Engineer: The target is acylphosphatase: MKKRLEAKVYGRVQVVMFRDFTQRNARKLGLTGFARNETDGTVWVVAEGEEEKLKLLLAKLNRGPMFARVEEVEIEWKEPSGKFRDFAIEYAN

The starting nanobody, numbered sequentially along the chain, is: ELQLVESGGGLVQAGGSLTVSCAASGRTSSIYQSGWSRQAPGKERELVAGNTDDGSTIYADTVKGRFTISRDNAKNTLYLQMNSLKPEDTAMYYCAAQLEVDDLDFEVYWGQGTQVTVSG

Here is the predicted structure of the unmutated complex.
Amino acid sequence: MKKRLEAKVYGRVQVVMFRDFTQRNARKLGLTGFARNETDGTVWVVAEGEEEKLKLLLAKLNRGPMFARVEEVEIEWKEPSGKFRDFAIEYAN
Amino acid sequence: ELQLVESGGGLVQAGGSLTVSCAASGRTSSIYQSGWSRQAPGKERELVAGNTDDGSTIYADTVKGRFTISRDNAKNTLYLQMNSLKPEDTAMYYCAAQLEVDDLDFEVYWGQGTQVTVSG
Repeated sequence: MKKRLEAKVYGRVQVVMFRDFTQRNARKLGLTGFARNETDGTVWVVAEGEEEKLKLLLAKLNRGPMFARVEEVEIEWKEPSGKFRDFAIEYAN
Repeated sequence: ELQLVESGGGLVQAGGSLTVSCAASGRTSSIYQSGWSRQAPGKERELVAGNTDDGSTIYADTVKGRFTISRDNAKNTLYLQMNSLKPEDTAMYYCAAQLEVDDLDFEVYWGQGTQVTVSG
């Protein structure tokens, strides 16, 4: 069943290759969406695809890459937009 | 199954330069990310420099403009060139690598470290 996962990742999660880690895992899981650093120090992740695969991505987000320290992941489940073709790294403006 | 061995540490005067190396052996074809961290006495280990999957690099703010990470894939060796060294750069420098064990799991390996001491 296709779903949309929105996640806000708290901790030492910027400048630790978190978005690259997220993109790599999402692509391997066949998920689309993006990851973005936020001005408040969090990482925002939007992913769409099979619910089972989204749950696996969420487990990866809670672990993080080797230099990160993930303190909390806030999540919300939504209907997929169907608008993403790949998993991108986005930059805040 | 992966071994990381750092070398090249030593004593250097402030303002000086030093290159540390990290030689990898074993399951080197499974490495997808690597980098350097450091730990000063009584401090938490901190990121110094890392490579991203798209080939770009990241640096801690405290070392930007002074340190350069590079890699020689033929030798499976990661380098950290350290210029304009300061006493606060004194630390044990650790190489780290993240391997894919399978499509959904990762392992992290650390070297034993090489000591860098900056005097003056």

Analyst: All structures and outcomes here come from comparing computed models of the interface, not from measurements.

Engineer: Does a variant with Q98N and F106Y, both in the binder's CDR3, still hold onto the target as well as before?

Analyst: Yes, just as well, by prediction. Neither it nor the start can be placed reliably on the target, so their contacts are unknown. The start remains the parent sequence.

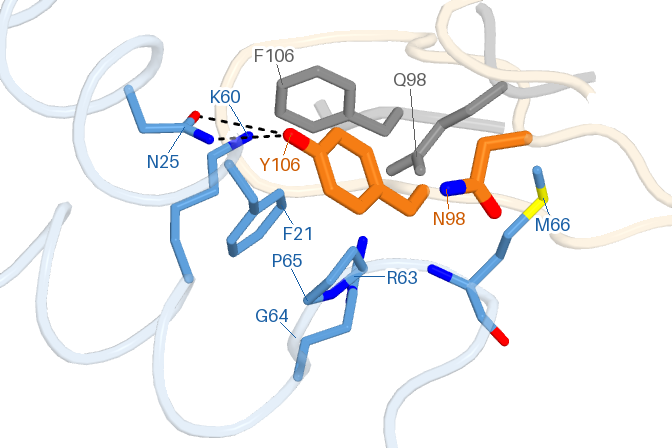
Q98N and F106Y near target Phe21, Pro65 and Met66, with old side chains gray, new ones orange and target residues blue. Only one of the repeated predictions is pictured each time, with dashes for its possible hydrogen bonds; a bond that most other predictions lack is treated as absent in the text.

Engineer: Does E100Q, also in CDR3, bring stronger binding than the parent sequence?

Analyst: No, predicted binding weakens. The lost negative charge may matter, but there is no trustworthy pose to show why.

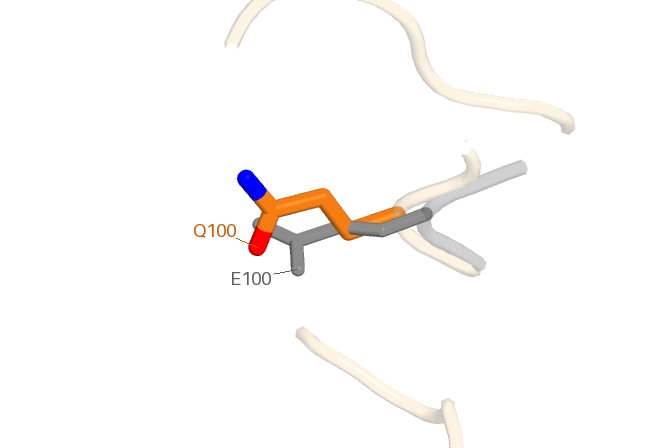
E100Q, with the old binder laid onto the new pose and no target residue close enough to draw.

Engineer: Which way does affinity move with D53Q in CDR2?

Analyst: Predicted affinity stays about where it is. The binder's placement is still uncertain, and Asp53 is kept.

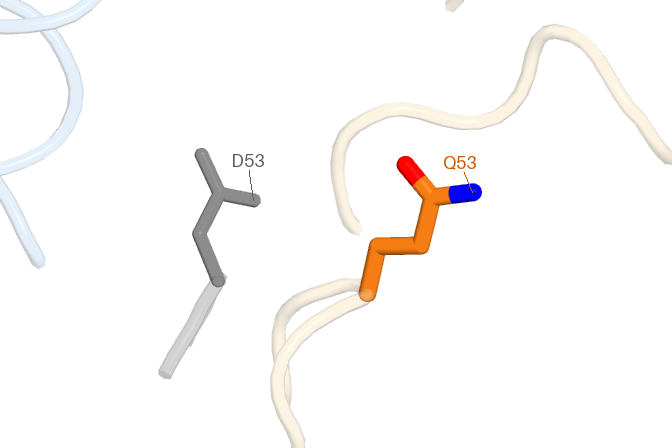
D53Q, with the old binder overlaid on the new pose and no target residue within drawing range.

Engineer: Would Q98V be a step backward?

Analyst: Yes, modelled binding worsens. Valine is shorter than glutamine and lacks its amide, but no dependable contacts explain the loss.

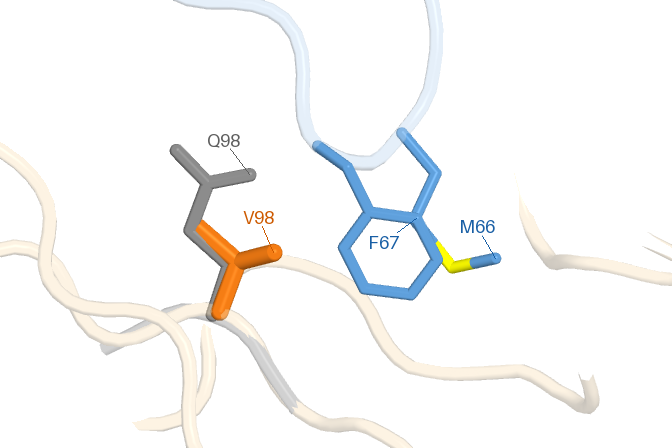
Q98V near target Met66 and Phe67, with the old binder laid onto the new pose.

Engineer: With F106Q and V108I together in CDR3, does the binder hold on as well?

Analyst: Yes, about as well in the prediction. A pose now emerges: binder Gln106 hydrogen-bonds to target Asn25 and has a backbone hydrogen bond with Arg63, while binder Ile108 rests against target Met66. With no gain, neither mutation is kept.

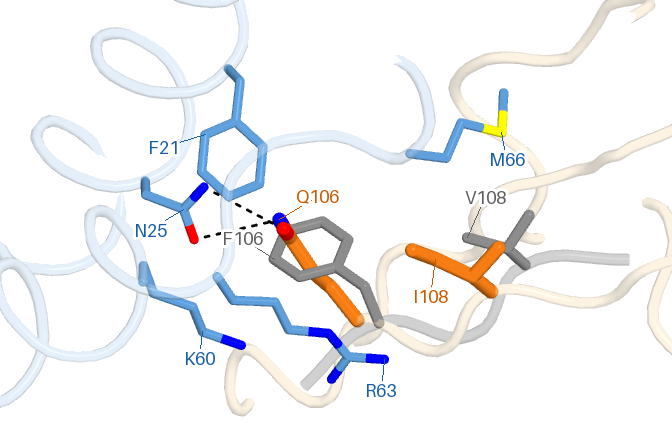
F106Q and V108I near target Asn25, Arg63 and Met66.

Engineer: Does F106Y alone strengthen binding?

Analyst: Yes, stronger binding is predicted, and this becomes the parent sequence. Binder Tyr106 lies against target Phe21, Arg63, Gly64 and Pro65, hydrogen-bonding with Arg63 and the Gly64 backbone. A ring with a hydroxyl probably suits this partly polar patch, and Q98N may have cancelled that benefit earlier.

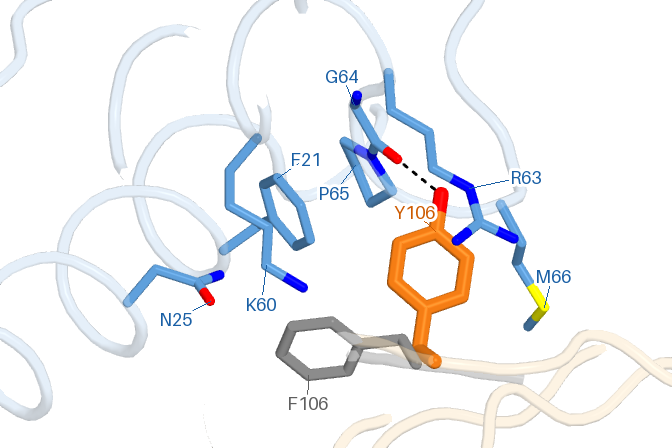
F106Y among target Phe21, Arg63, Gly64 and Pro65.

Engineer: Binder Leu104 in CDR3 touches target Leu56 and has a backbone hydrogen bond with Lys60. Where does L104Y take affinity?

Analyst: Essentially nowhere, as computed, so leucine stays. Tyrosine makes the same contacts, suggesting its ring adds little.

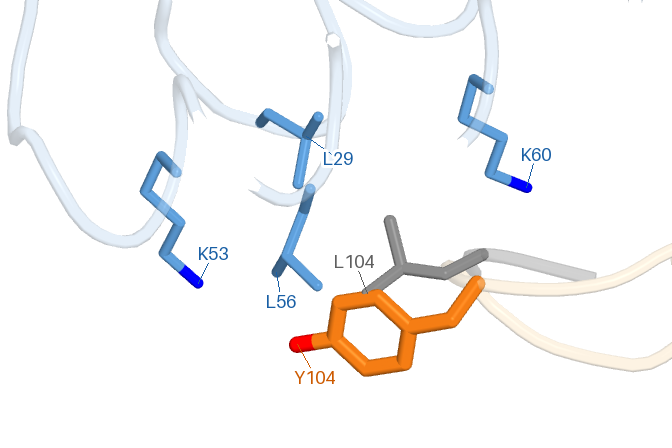
L104Y near target Leu56 and Lys60.

Engineer: Binder Gln33 in CDR1 sits against target Met17. Would Q33S be a setback?

Analyst: No, the prediction is more like standing still. Serine only grazes target Met17 and Met66, so glutamine's contact probably contributes little. The parent sequence is unchanged.

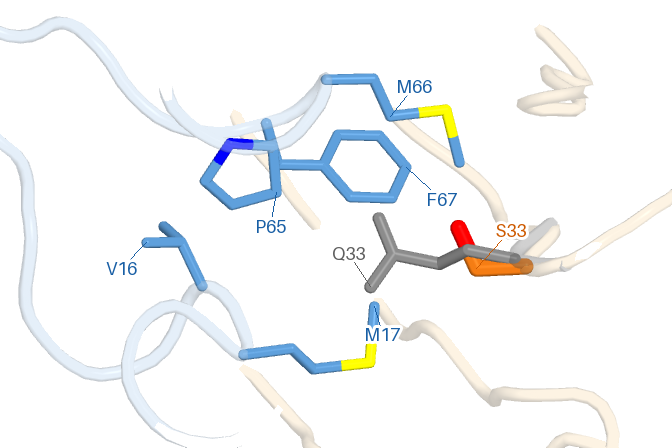
Q33S near target Met17 and Met66.

Engineer: Binder Gly35, also in CDR1, just brushes target Met66 and Phe67. Does the G35I variant hold on as well?

Analyst: No, it is predicted to hold on less well, and its placement becomes uncertain. There may be no room for a branched side chain here.

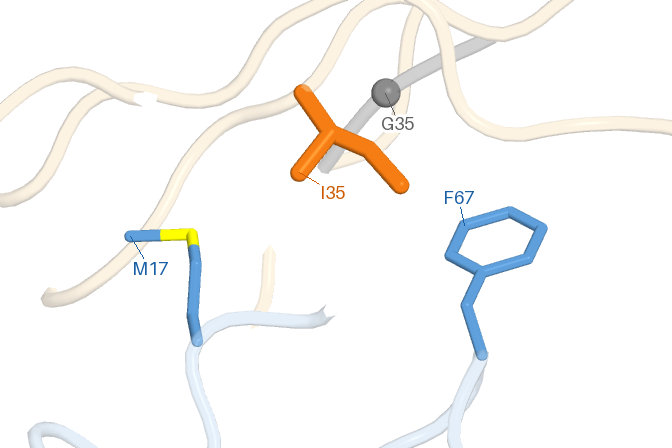
G35I near target Met17 and Phe67.

Engineer: Binder Ser56 in CDR2 scarcely reaches target Asp20. Does S56L bring stronger binding?

Analyst: Yes, computed binding strengthens, and S56L joins F106Y in the parent sequence. Leucine settles against target Met17 and Asp20, so a larger, less polar side chain seems useful here.

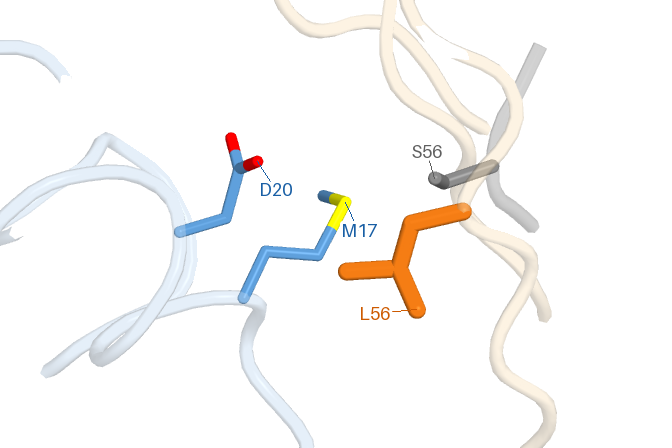
S56L beside target Met17 and Asp20.

Engineer: Binder Glu100 now forms salt bridges with target Arg24 and Lys28. Which direction does affinity move with E100S?

Analyst: Downward, in the prediction. Serine finds no lasting contact. Binder Gln33 gains a hydrogen bond to target Asp20, but target Arg63 loses its salt bridge with binder Asp105 and its backbone hydrogen bond with binder Tyr106. Together with E100Q, this suggests that the target's basic helix favors a negative charge.

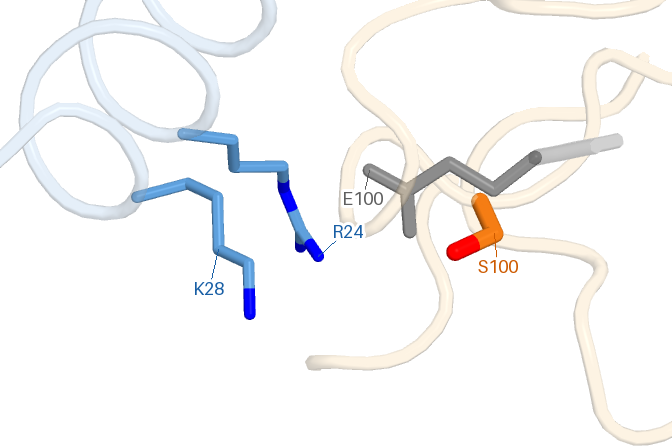
E100S near target Arg24 and Lys28.

Engineer: Binder Gln98 lies against target Pro65 and Met66 and hydrogen-bonds to the Met66 backbone. Would Q98N alone be a step backward?

Analyst: Yes, predicted binding worsens. Asparagine still touches Met66 but loses Pro65 and the hydrogen bond, probably because it is one carbon shorter. Elsewhere, binder Leu47 leaves target Val16, while binder Gln33 gains a hydrogen bond to target Asp20.

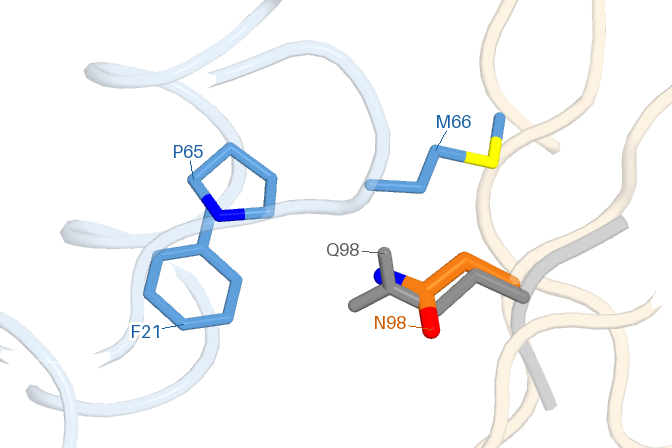
Q98N near target Phe21, Pro65 and Met66.

Engineer: Binder Ala96 in CDR3 nestles against target Met66 and Phe67. Does the A96V variant keep its hold?

Analyst: No, its modelled hold is weaker. Valine touches both residues, but the binder's framework loses contacts: Glu44 with target Arg69, Leu47 with target Val16, and Trp110 with target Phe67. The extra bulk may shift the binder, at a cost that new contacts from its Tyr32 and Tyr106 do not repay.

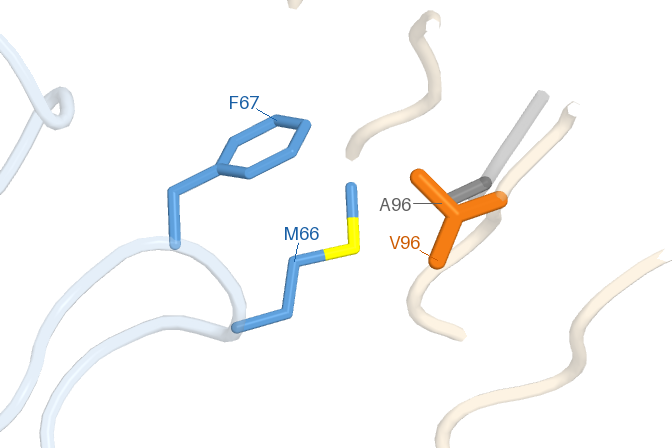
A96V beside target Met66 and Phe67.

Engineer: Binder Leu56 contacts target Met17 and Asp20. Does L56Y bind more strongly?

Analyst: No, predicted binding roughly matches the parent sequence, which keeps leucine. Tyrosine only skims target Arg19 and Tyr91, while binder Gln33 gains a hydrogen bond to target Asp20. Leucine's particular contacts therefore seem replaceable.

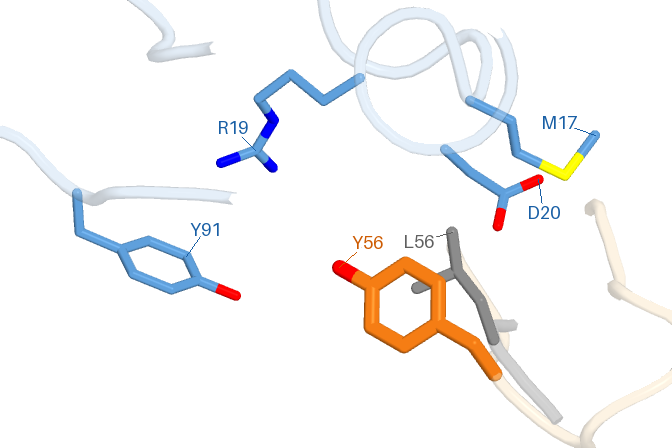
L56Y near target Met17, Arg19, Asp20 and Tyr91.

Engineer: Binder Gln33 touches target Met17 and hydrogen-bonds to its backbone, as binder Gln98 does with target Met66. Where does affinity go with Q33A plus Q98L?

Analyst: Sharply downward, by prediction, and no reliable pose remains. Neither new side chain can make those hydrogen bonds. The loss fits the other mutations at position 98, but it cannot be assigned to either change alone.

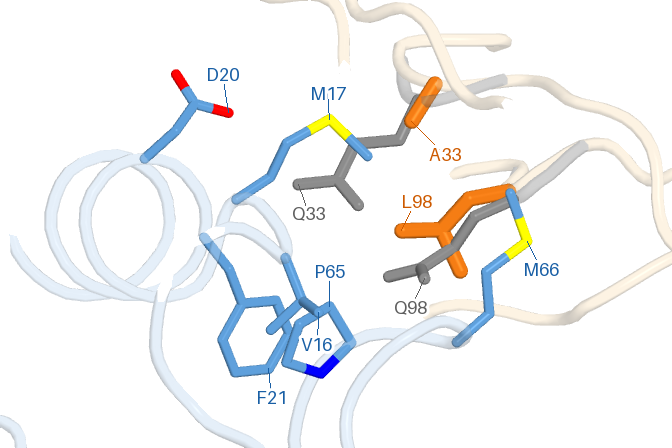
Q33A and Q98L near target Met17, Pro65 and Met66.

Engineer: Would Q33I, replacing that same glutamine beside target Met17, be a step backward?

Analyst: No, it is a predicted step forward and enters the parent sequence. Isoleucine touches target Met17, Met66 and Phe67. Binder Tyr32 also gains hydrogen bonds to target Asp20 and the Phe21 backbone, and binder Tyr106 gains contact with target Pro65. Isoleucine probably fills this hydrophobic patch better than glutamine or serine does.

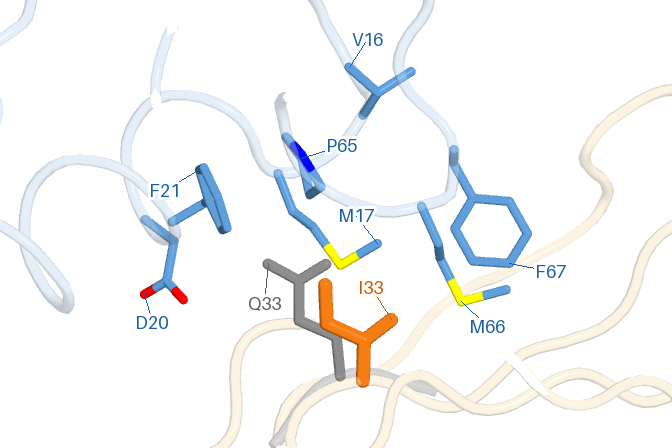
Q33I among target Met17, Met66 and Phe67.

Engineer: In CDR2, binder Asp54 sits near the like-charged target Asp20, and binder Ile58 touches target Val16 and Met17. Do D54S and I58A together strengthen binding?

Analyst: Yes, stronger binding is predicted, and both are kept. Binder Ser54 has no steady contact, and Ala58 meets target Val15. Binder Gln98, Glu100 and Leu104 gain contacts with target Pro65, Arg24 and Asn25, respectively. Binder Leu56 leaves target Met17, and binder Asp105 and Tyr106 lose bonds to target Arg63. Relief of charge repulsion may help, as may the smaller side chain at 58, but their effects are not separated.

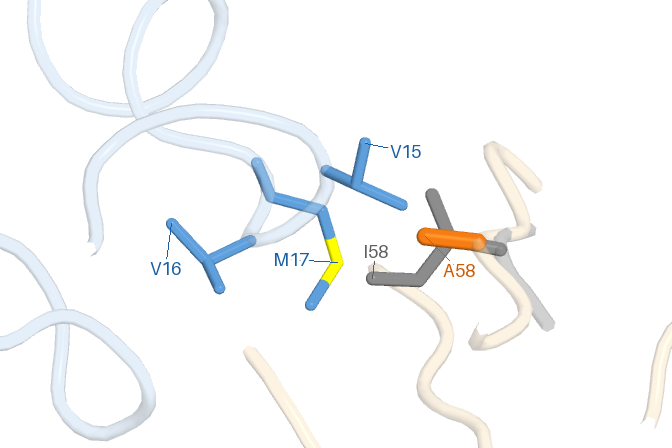
I58A near target Val15, Val16 and Met17.

Engineer: Which design is best overall?

Analyst: The one carrying Q33I, D54S, S56L, I58A and F106Y. It ranks far above the start and has a confidently predicted interface: ELQLVESGGGLVQAGGSLTVSCAASGRTSSIYISGWSRQAPGKERELVAGNTDSGLTAYADTVKGRFTISRDNAKNTLYLQMNSLKPEDTAMYYCAAQLEVDDLDYEVYWGQGTQVTVSG

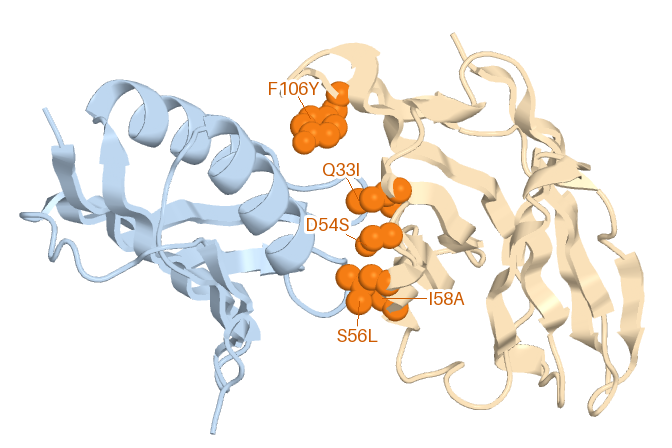
The final complex, with the target pale blue, the binder pale orange and side chains that differ from the start as orange spheres.

Engineer: What does this target want from a binder?

Analyst: The predictions favor hydrophobic cover over the target's loop residues Val15 to Met17, Met66 and Phe67. Binder Ile33, Ala58, Ala96 and Val108 supply it, with framework Leu47 and Trp110. Binder position 98 favors glutamine, whose amide reaches the target's Met66 backbone.

Along the target's helix, they favor tyrosine at binder 106, finally against target Phe21 and Asn25, and glutamate at binder 100, facing target Arg24 and Lys28. Binder Tyr32 adds hydrogen bonds, and Asp53 and Glu44 add salt bridges. Leucine and tyrosine do about equally well at binder 56 and 104.

On the binder, they argue against added bulk at 35 or 96, a shorter or nonpolar side chain at 98, and loss of the charge at 100. An acid at binder 54, beside target Asp20, may also be worth avoiding, though that rests on a paired mutation.